# A nanobody against an acidic patch on a Crinkler effector domain

This site asks a binder to cover a surface crowded with carboxylates. Acidic side chains are costly to take out of water unless they receive hydrogen bonds or a countercharge, and here they lie among small nonpolar patches in loops and short helices. The target is a Crinkler effector protein N-terminal domain-containing protein from Glomeraceae, and the binder is a nanobody.

Target sequence: MSNIAPTGALWCIIRENRSIFKITIGADNDLIDLRNVIKNVKPNYFANVDADELILWRTNVASNILRNKETAIEPYLNEKLEDPADTVGNTFQNVVGNNIRVIVGVPVTDFS

Starting nanobody: EVQLVESGGGLVQAGGSLRLSCAASGFTISSSSATWYRQAPGKEREWVAAIAYRGRIFYADSVKGRFTISRDNSKNTVYLQMNSLKPEDTAVYYCNVNGRVAPNVFEKYWGQGTQVTVSS

Predicted starting complex, target first:
């Protein structure tokens, strides 16, 4: 079984506003590296959130499903990524196309 | 055959120290990341210390300055030195190793856990 090449696109969605964006990251990078890349791609949105405070969930869903804001996102929040030393390559296998693989949230403080 | 064997747990007074070991066989730990998790009764499992395969080290805030993770490649073993132990550190401690078994293939392995009990 071949794995997806170590470097490639990984599609993400922000839980709170459904913004979809792409990042590039290597398979040998750890999940803290992933958080840093996410913050760097959306620096204004995450300006007051440290990268290590980002909440990440793994998923694999067609982007058009979650782009529809009438679709509830909560059913997709069942596989939280907590281990900072885990690797992108171990976490995301068979990455092809533009399916959403990462849901990104922030700690709940004030949503208004 | 891959095995992770944790050891070093036990009962210790608050303020004491324990050294946990996670000995690996069936793969080489030098090309793997390793993470110590703990789980107290009625709580979710949480990571406490990790070492990435390139050697970067991470600690949870609750253990920074008290716990030290290390890897001894000659013994194919990961250690967790726990100092200044508190009753809140009481939990089953698990070793999780994320091994690179081929250039683009990673496998994740868990130990069976070792109990740490810190009496006040």
């Amino acid at each position: 079984m071949s794995n997806i090449a170590p470097t490639g696109a990984l599609w993400c969605i922000i839980r709170e506003n459904r913004s979809i964006f792409k990042i590039t990251i290597g398979a040998d990078n750890d999940l803290i590296d992933l958080r840093n890349v996410i913050k760097n791609v959306k620096p204004n949105y995450f300006a007051n959130v440290d990268a290590d405070e980002l909440i990440l969930w793994r998923t694999n869903v067609a982007s058009n499903i979650l782009r529809n804001k009438e679709t509830a996102i909560e059913p997709y929040l069942n596989e939280k990524l907590e281990d900072p030393a885990d690797t992108v390559g171990n976490t995301f296998q068979n990455v092809v196309g533009n399916n959403i693989r990462v849901i990104v949230g922030v700690p709940v403080t004030d949503f208004s | 055959e891959v095995q992770l064997v944790e050891s070093g747990g036990g009962l210790v007074q608050a303020g004491g120290s324990l050294r946990l070991s996670c000995a690996a066989s069936g793969f080489t730990i030098s090309s793997s990341s390793a993470t110590w998790y703990r789980q107290a009764p009625g709580k979710e499992r949480e990571w406490v210390a990790a070492i990435a395969y390139r050697g970067r080290i991470f600690y949870a805030d609750s253990v920074k300055g008290r716990f030290t993770i290390s890897r001894d490649n000659s013994k194919n073993t990961v250690y967790l030195q726990m100092n200044s132990l508190k009753p809140e550190d009481t939990a089953v401690y698990y070793c999780n190793v994320n091994g690179r078994v081929a250039p683009n293939v990673f496998e994740k392995y868990w130990g069976q856990g070792t109990q740490v009990t810190v009496s006040s």

Structures and outcomes alike come from a prediction model, not from measurement. Numbering runs sequentially along each chain, without an antibody scheme, and every substitution is in the nanobody.

In the starting model, the nanobody's Arg56 pairs with target Asp30 and Asp33, Arg100 with target Asp28, and Lys108 with target Asp86. Its Phe58 rests on target Ile32, Pro84 and Ala85, and Phe106 on target Gly89 and Asn90.

## Ala52→Ser + Arg54→Asn + Phe58→Tyr + Gly99→Pro

This mutant is predicted to improve binding and becomes the best design so far. In CDR2, Tyr58 keeps the ring against target Ile32 and Pro84 and adds a hydrogen bond to target Asp30, a natural use for a hydroxyl at the edge of a nonpolar patch. Ser52 settles against target Ala85, which alanine only grazed. Asn54 gives up a marginal contact with target Asp28, and position 99 in CDR3 stays clear of the target. The tyrosine is a plausible source of the gain, but no mutant isolates it.

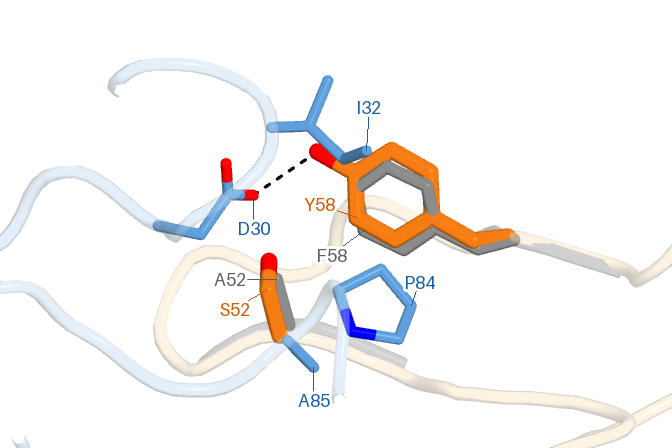
Phe58→Tyr and Ala52→Ser near target Asp30, Ile32, Pro84 and Ala85, with old side chains gray, new ones orange and target residues blue. Each close-up shows one of several predicted models, with close polar atoms joined by dashes; the discussion ignores those that don't recur across predictions.

## Ala34→Tyr + Ile51→Leu + Arg100→Trp + Phe106→Asn

The predicted loss is large, and the model cannot place the nanobody reliably. Tryptophan cannot replace Arg100's salt bridge to target Asp28, and asparagine lacks the ring that Phe106 lays over target Thr87, Gly89 and Asn90. Either could be responsible. Ala34 and Ile51 had little or no target contact, though replacing them might disturb the nanobody itself.

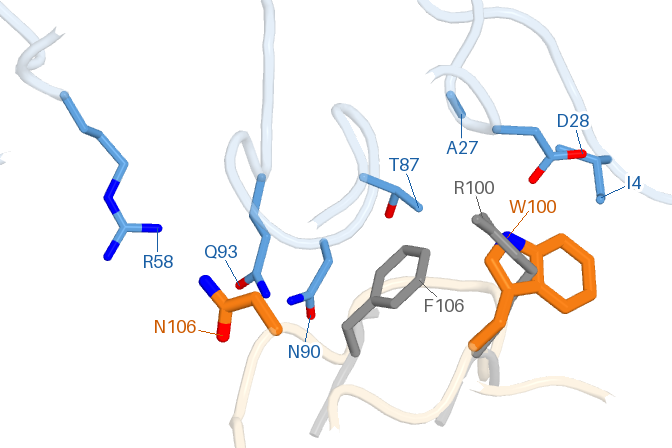
Phe106→Asn and Arg100→Trp superimposed on the earlier pose, near target Ala27, Asp28, Thr87 and Asn90.

## Asn98→Asp

The mutant scores below the best design so far. In CDR3, Asn98 only brushed target Asp86 and Asn90, whereas the aspartate hydrogen-bonds to Asn90. Other polar contacts appear too, but the nanobody's Phe106 slips off target Thr87 and Gly89, and its Ser33 off Ala85. A carboxylate so near Asp86 is probably unwelcome, and the new bonds do not appear to repay the lost packing.

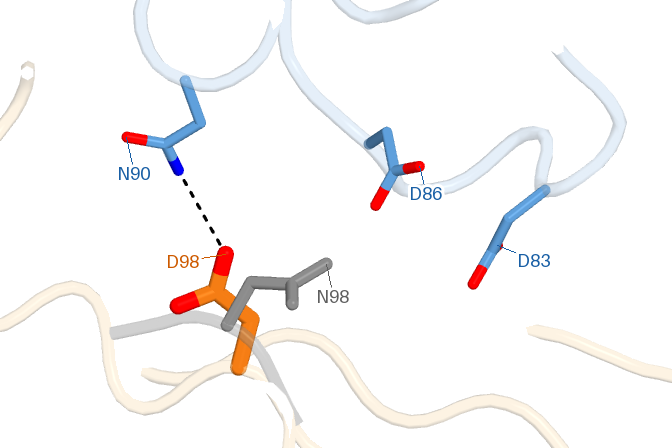
Asn98→Asp with target Asp83, Asp86 and Asn90.

## Ser52→Arg + Asn96→Tyr + Asn98→Arg + Pro103→Gly

Binding is predicted to be severely impaired, with no dependable pose. Arginine might seem ideal for an acidic target, but Ser52 already sits against target Ala85, and Asn96 and Asn98 lie close to target Asp83 and Asp86. Larger side chains may simply not fit. Glycine also removes the proline that touched target Ile4, so the cause remains open.

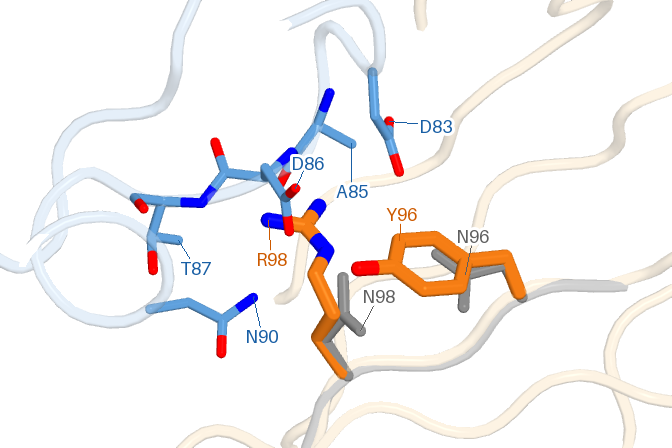
Asn98→Arg and Asn96→Tyr overlaid on the earlier pose, beside target Asp83, Asp86 and Asn90.

## Arg56→Asp + Asn98→Phe + Arg100→Lys + Phe106→Trp

This combination scores far below the best design so far and yields no trustworthy complex. The charge reversal at 56 is the obvious suspect, since it puts an acid where arginine paired with target Asp30 and Asp33. Positions 98 and 106 also grow bulkier near target Asn90, while lysine retains the charge facing Asp28. Their individual effects cannot be read here.

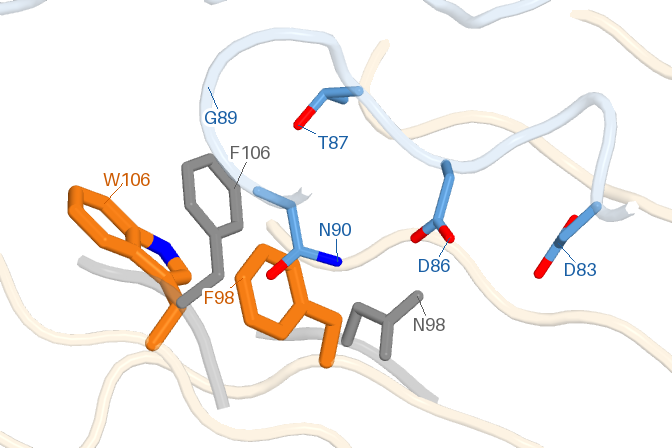
Phe106→Trp and Asn98→Phe placed on the earlier pose, near target Asp86, Thr87, Gly89 and Asn90.

## Arg100→Ile

This substitution alone brings a large predicted loss, and the docking becomes uncertain. A short, branched hydrocarbon replaces the CDR3 arginine that reached target Asp28. The simplest inference is that this carboxylate needs a positive partner here, which would also fit the earlier result with tryptophan.

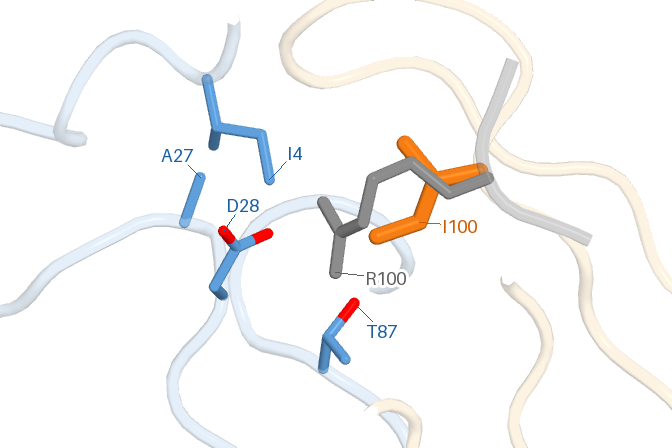
Arg100→Ile superimposed on the earlier pose, with target Ile4, Ala27, Asp28 and Thr87.

## Asn96→Glu + Pro103→Val + Phe106→Tyr

Together these are predicted to impair binding sharply, leaving no settled pose. Glu96 would bring a negative charge toward target Asp83, which the asparagine only grazed. Tyr106 needs room for a hydroxyl where phenylalanine lay over target Thr87, Gly89 and Asn90, and Val103 changes the contact with target Ile4. Repulsion is a reasonable guess, but it is not tested separately.

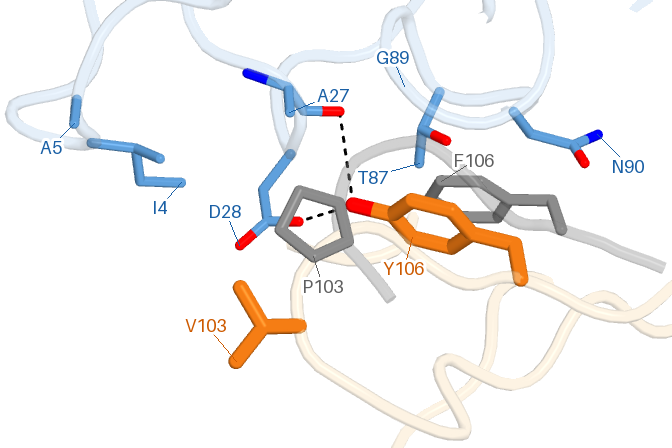
Phe106→Tyr and Pro103→Val near target Ile4, Thr87, Gly89 and Asn90.

## Arg100→Lys

Lysine scores above arginine and is carried forward. The salt bridge to target Asp28 survives, and that residue now also receives a backbone hydrogen bond from the nanobody's Asn54 and packing from Phe106, although Ser33 loses its packing on target Ala85. The slimmer cation may let neighbouring side chains close around Asp28. The result also suggests that lysine was not the trouble in the mutant containing Arg56→Asp.

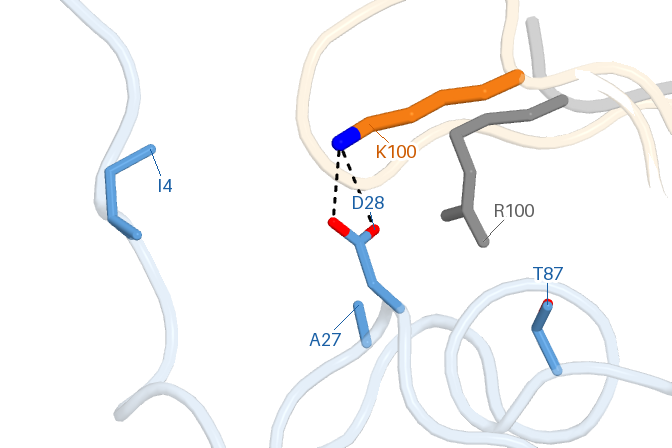
Arg100→Lys with target Ile4, Ala27, Asp28 and Thr87.

## Ile29→Val + Tyr53→Leu + Asn54→Lys

The outcome is a predicted gain, and this becomes the best design so far. In CDR2, Leu53 keeps tyrosine's contact with target Asp28 and also reaches Thr87. Lys54 trades the backbone hydrogen bond for packing against Asp28, adding positive charge nearby without a salt bridge. Elsewhere, the nanobody's Asn98 hydrogen-bonds to target Asp86 and Lys100 packs against Asp28. Val29 in CDR1, like isoleucine, has no lasting target contact. A closer fit around Asp28 could explain the gain, which belongs to the set as a whole.

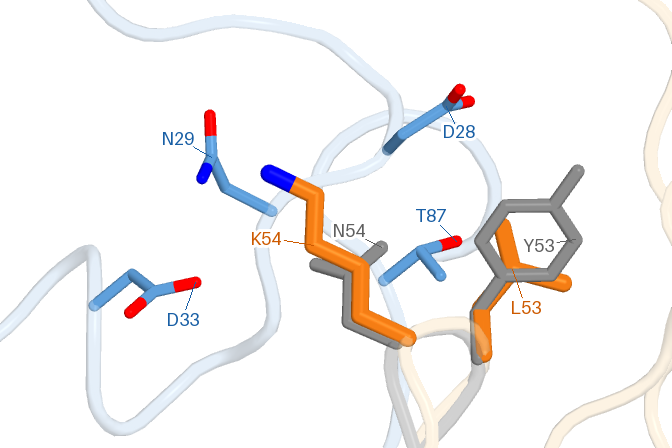
Tyr53→Leu and Asn54→Lys near target Asp28, Asn29, Asp33 and Thr87.

## Ile51→Met + Leu53→His + Phe106→Lys

A large predicted loss follows, and the nanobody shifts on the target. Phe106 covered target Ala27, Thr87, Gly89 and Asn90, but lysine only skims target Arg58, Asn90 and Thr91. His53 keeps target Asp28 and loses Thr87, while position 51 remains marginal. This largely uncharged patch probably suits a flat ring better than a flexible cation.

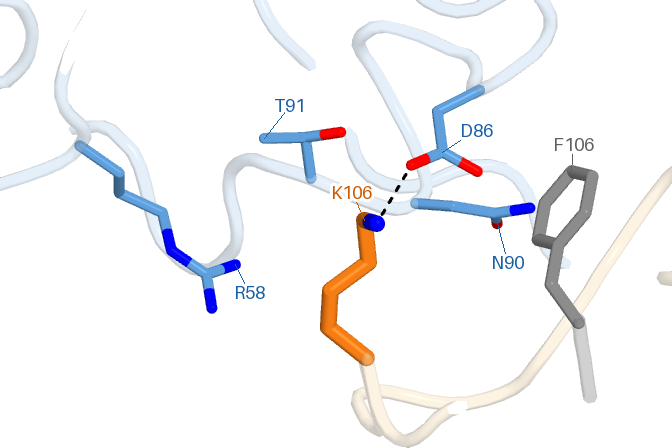
Phe106→Lys near target Arg58, Asp86, Asn90 and Thr91, with the old binder laid onto the new pose.

## Leu53→Lys + Arg56→Asn + Phe106→Val

The mutant falls far below the best design so far, and its placement is unreliable. Asn56 cannot form salt bridges with target Asp30 and Asp33, and valine is probably too small to cover the phenylalanine's patch. Lys53 adds a charge where leucine packed on target Asp28 and Thr87, but does not rescue the combination.

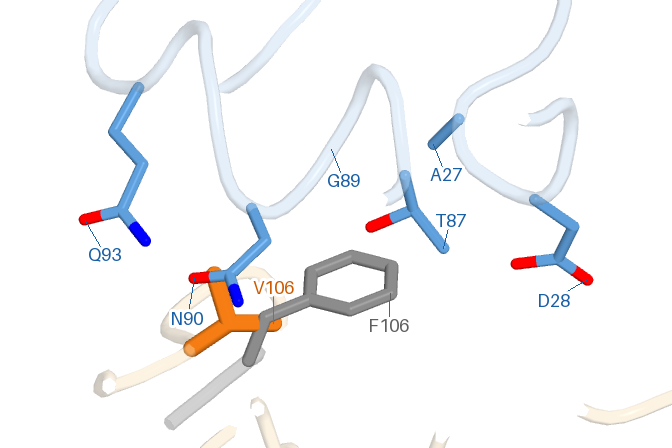
Phe106→Val overlaid on the earlier pose, with target Ala27, Thr87, Gly89 and Asn90.

## Ser52→Val + Leu53→Met + Asn98→Leu

These substitutions are predicted to impair binding. Leu98 packs against target Asp86, Thr87 and Asn90 but cannot keep asparagine's hydrogen bond to Asp86. Met53 loses Thr87 and hardly reaches Asp28. Val52 retains serine's contacts with target Asp30 and Ala85, yet the nanobody's Tyr58 lets go of Asp30. Covering carboxylates with hydrocarbon while removing their hydrogen bonds is likely a poor trade.

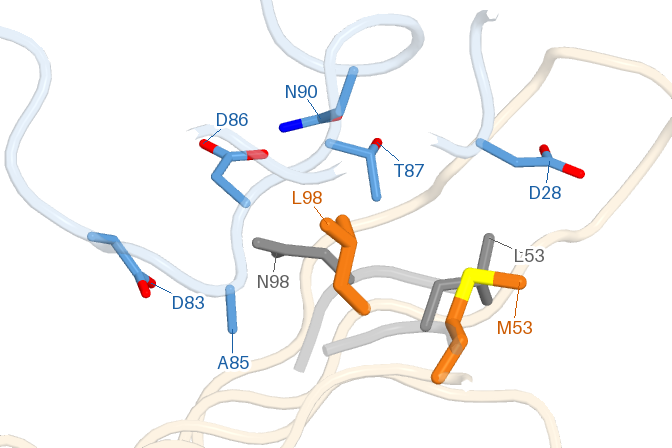
Asn98→Leu and Leu53→Met near target Asp28, Asp86, Thr87 and Asn90.

## Asn104→Gly

Predicted binding is essentially unchanged, and the asparagine stays. This CDR3 residue only grazed target Asn3, and glycine similarly brushes target Ala27, so the side chain seems to contribute little.

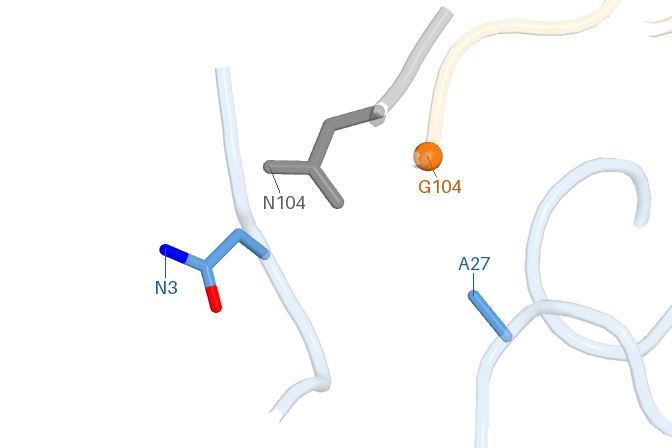
Asn104→Gly with target Asn3 and Ala27.

## Pro103→Glu

The mutant scores about level with the best design so far, which keeps its proline. In this background neither residue holds a contact with the target. An added acid appears tolerable when it lies away from the target's carboxylates.

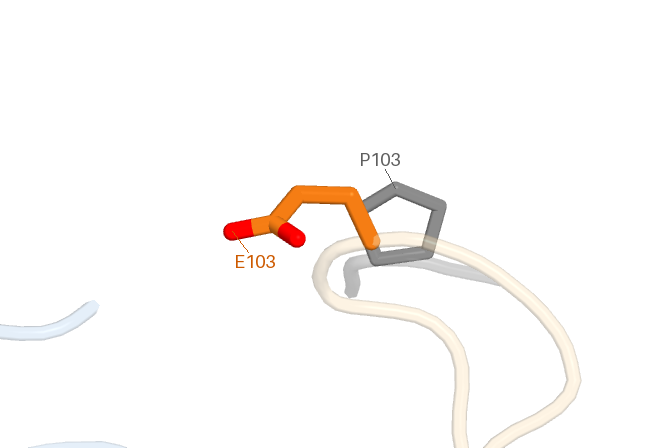
Pro103→Glu, with no target residue close enough to draw.

## Ser33→Gly + Ile51→Thr + Ser52→Gln

Here the predicted loss is large. Gln52 hydrogen-bonds to target Asp30 and the Pro84 backbone and packs on Ile32, but the nanobody's Tyr58 loses Asp30, and Leu53 loses target Thr87. The longer side chain may be displacing its neighbour from a shared partner. Positions 33 and 51 skim target Ala85 before and after, though effects on loop shape cannot be excluded.

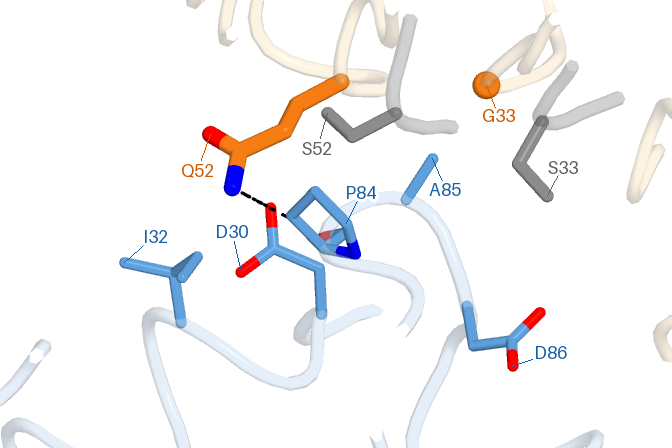
Ser52→Gln and Ser33→Gly near target Asp30, Ile32, Pro84 and Ala85.

## Lys54→Asp + Tyr58→Leu + Asn104→Ser + Lys108→Glu

Binding is predicted to suffer badly, and no convincing pose emerges. Asp54 would face target Asp28, and Glu108 would turn the salt bridge with target Asp86 into a repulsion. Leu58 gives up both the ring on target Ile32, Pro84 and Ala85 and the hydroxyl bonded to Asp30. Ser104 probably matters least, given the result with glycine.

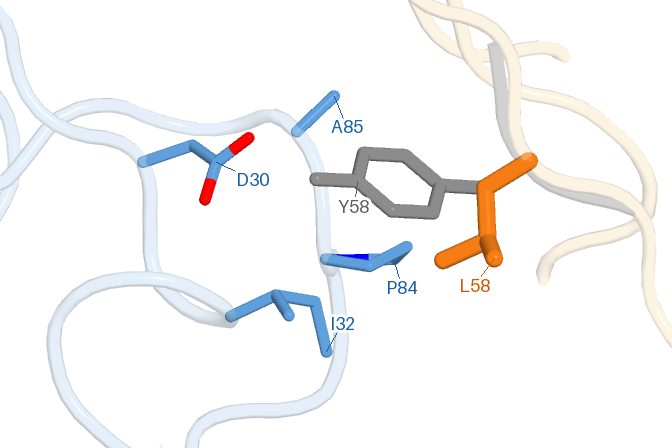
Tyr58→Leu superimposed on the earlier pose, with target Asp30, Ile32, Pro84 and Ala85.

## The resulting nanobody

The best design overall carries Ile29→Val + Ala52→Ser + Tyr53→Leu + Arg54→Lys + Phe58→Tyr + Gly99→Pro + Arg100→Lys. It scores far above the starting nanobody, and its interface is modelled with confidence.

Final sequence: EVQLVESGGGLVQAGGSLRLSCAASGFTVSSSSATWYRQAPGKEREWVAAISLKGRIYYADSVKGRFTISRDNSKNTVYLQMNSLKPEDTAVYYCNVNPKVAPNVFEKYWGQGTQVTVSS

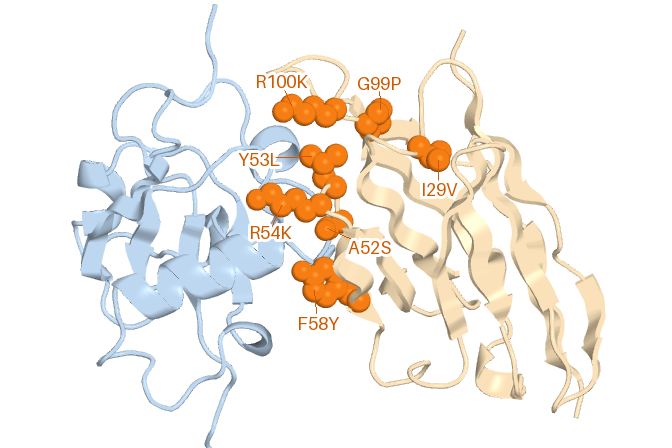
The final complex, with the target pale blue, the nanobody pale orange and side chains that differ from the start as orange spheres.

## What this target wants from a binder

The predictions favor cations placed directly against the target's acids: binder Lys100 at Asp28, Arg56 at Asp30 and Asp33, and Lys108 at Asp86. The evidence is clearest at 100, where lysine scores above arginine and isoleucine far below. Neutral donors complete the arrangement, with binder Tyr58 bonded to target Asp30, Asn98 to Asp86 and Thr35 to Asp83.

Packing comes from binder Tyr58 on target Ile32, Pro84 and Ala85, Trp47 on Glu82 and Pro84, and Phe106 on Ala27, Thr87, Gly89 and Asn90. Every mutant replacing Phe106 scores far lower, although each has other substitutions too. Small Ser52 appears to leave room for the tyrosine, while Leu53 and Lys54 enclose target Asp28.

The predictions argue against acids facing the target's aspartates, bulk at binder positions 52 and 98, and new contacts that displace established ones. Positions 103 and 104, at the margin, each accept the substitution tested there alone.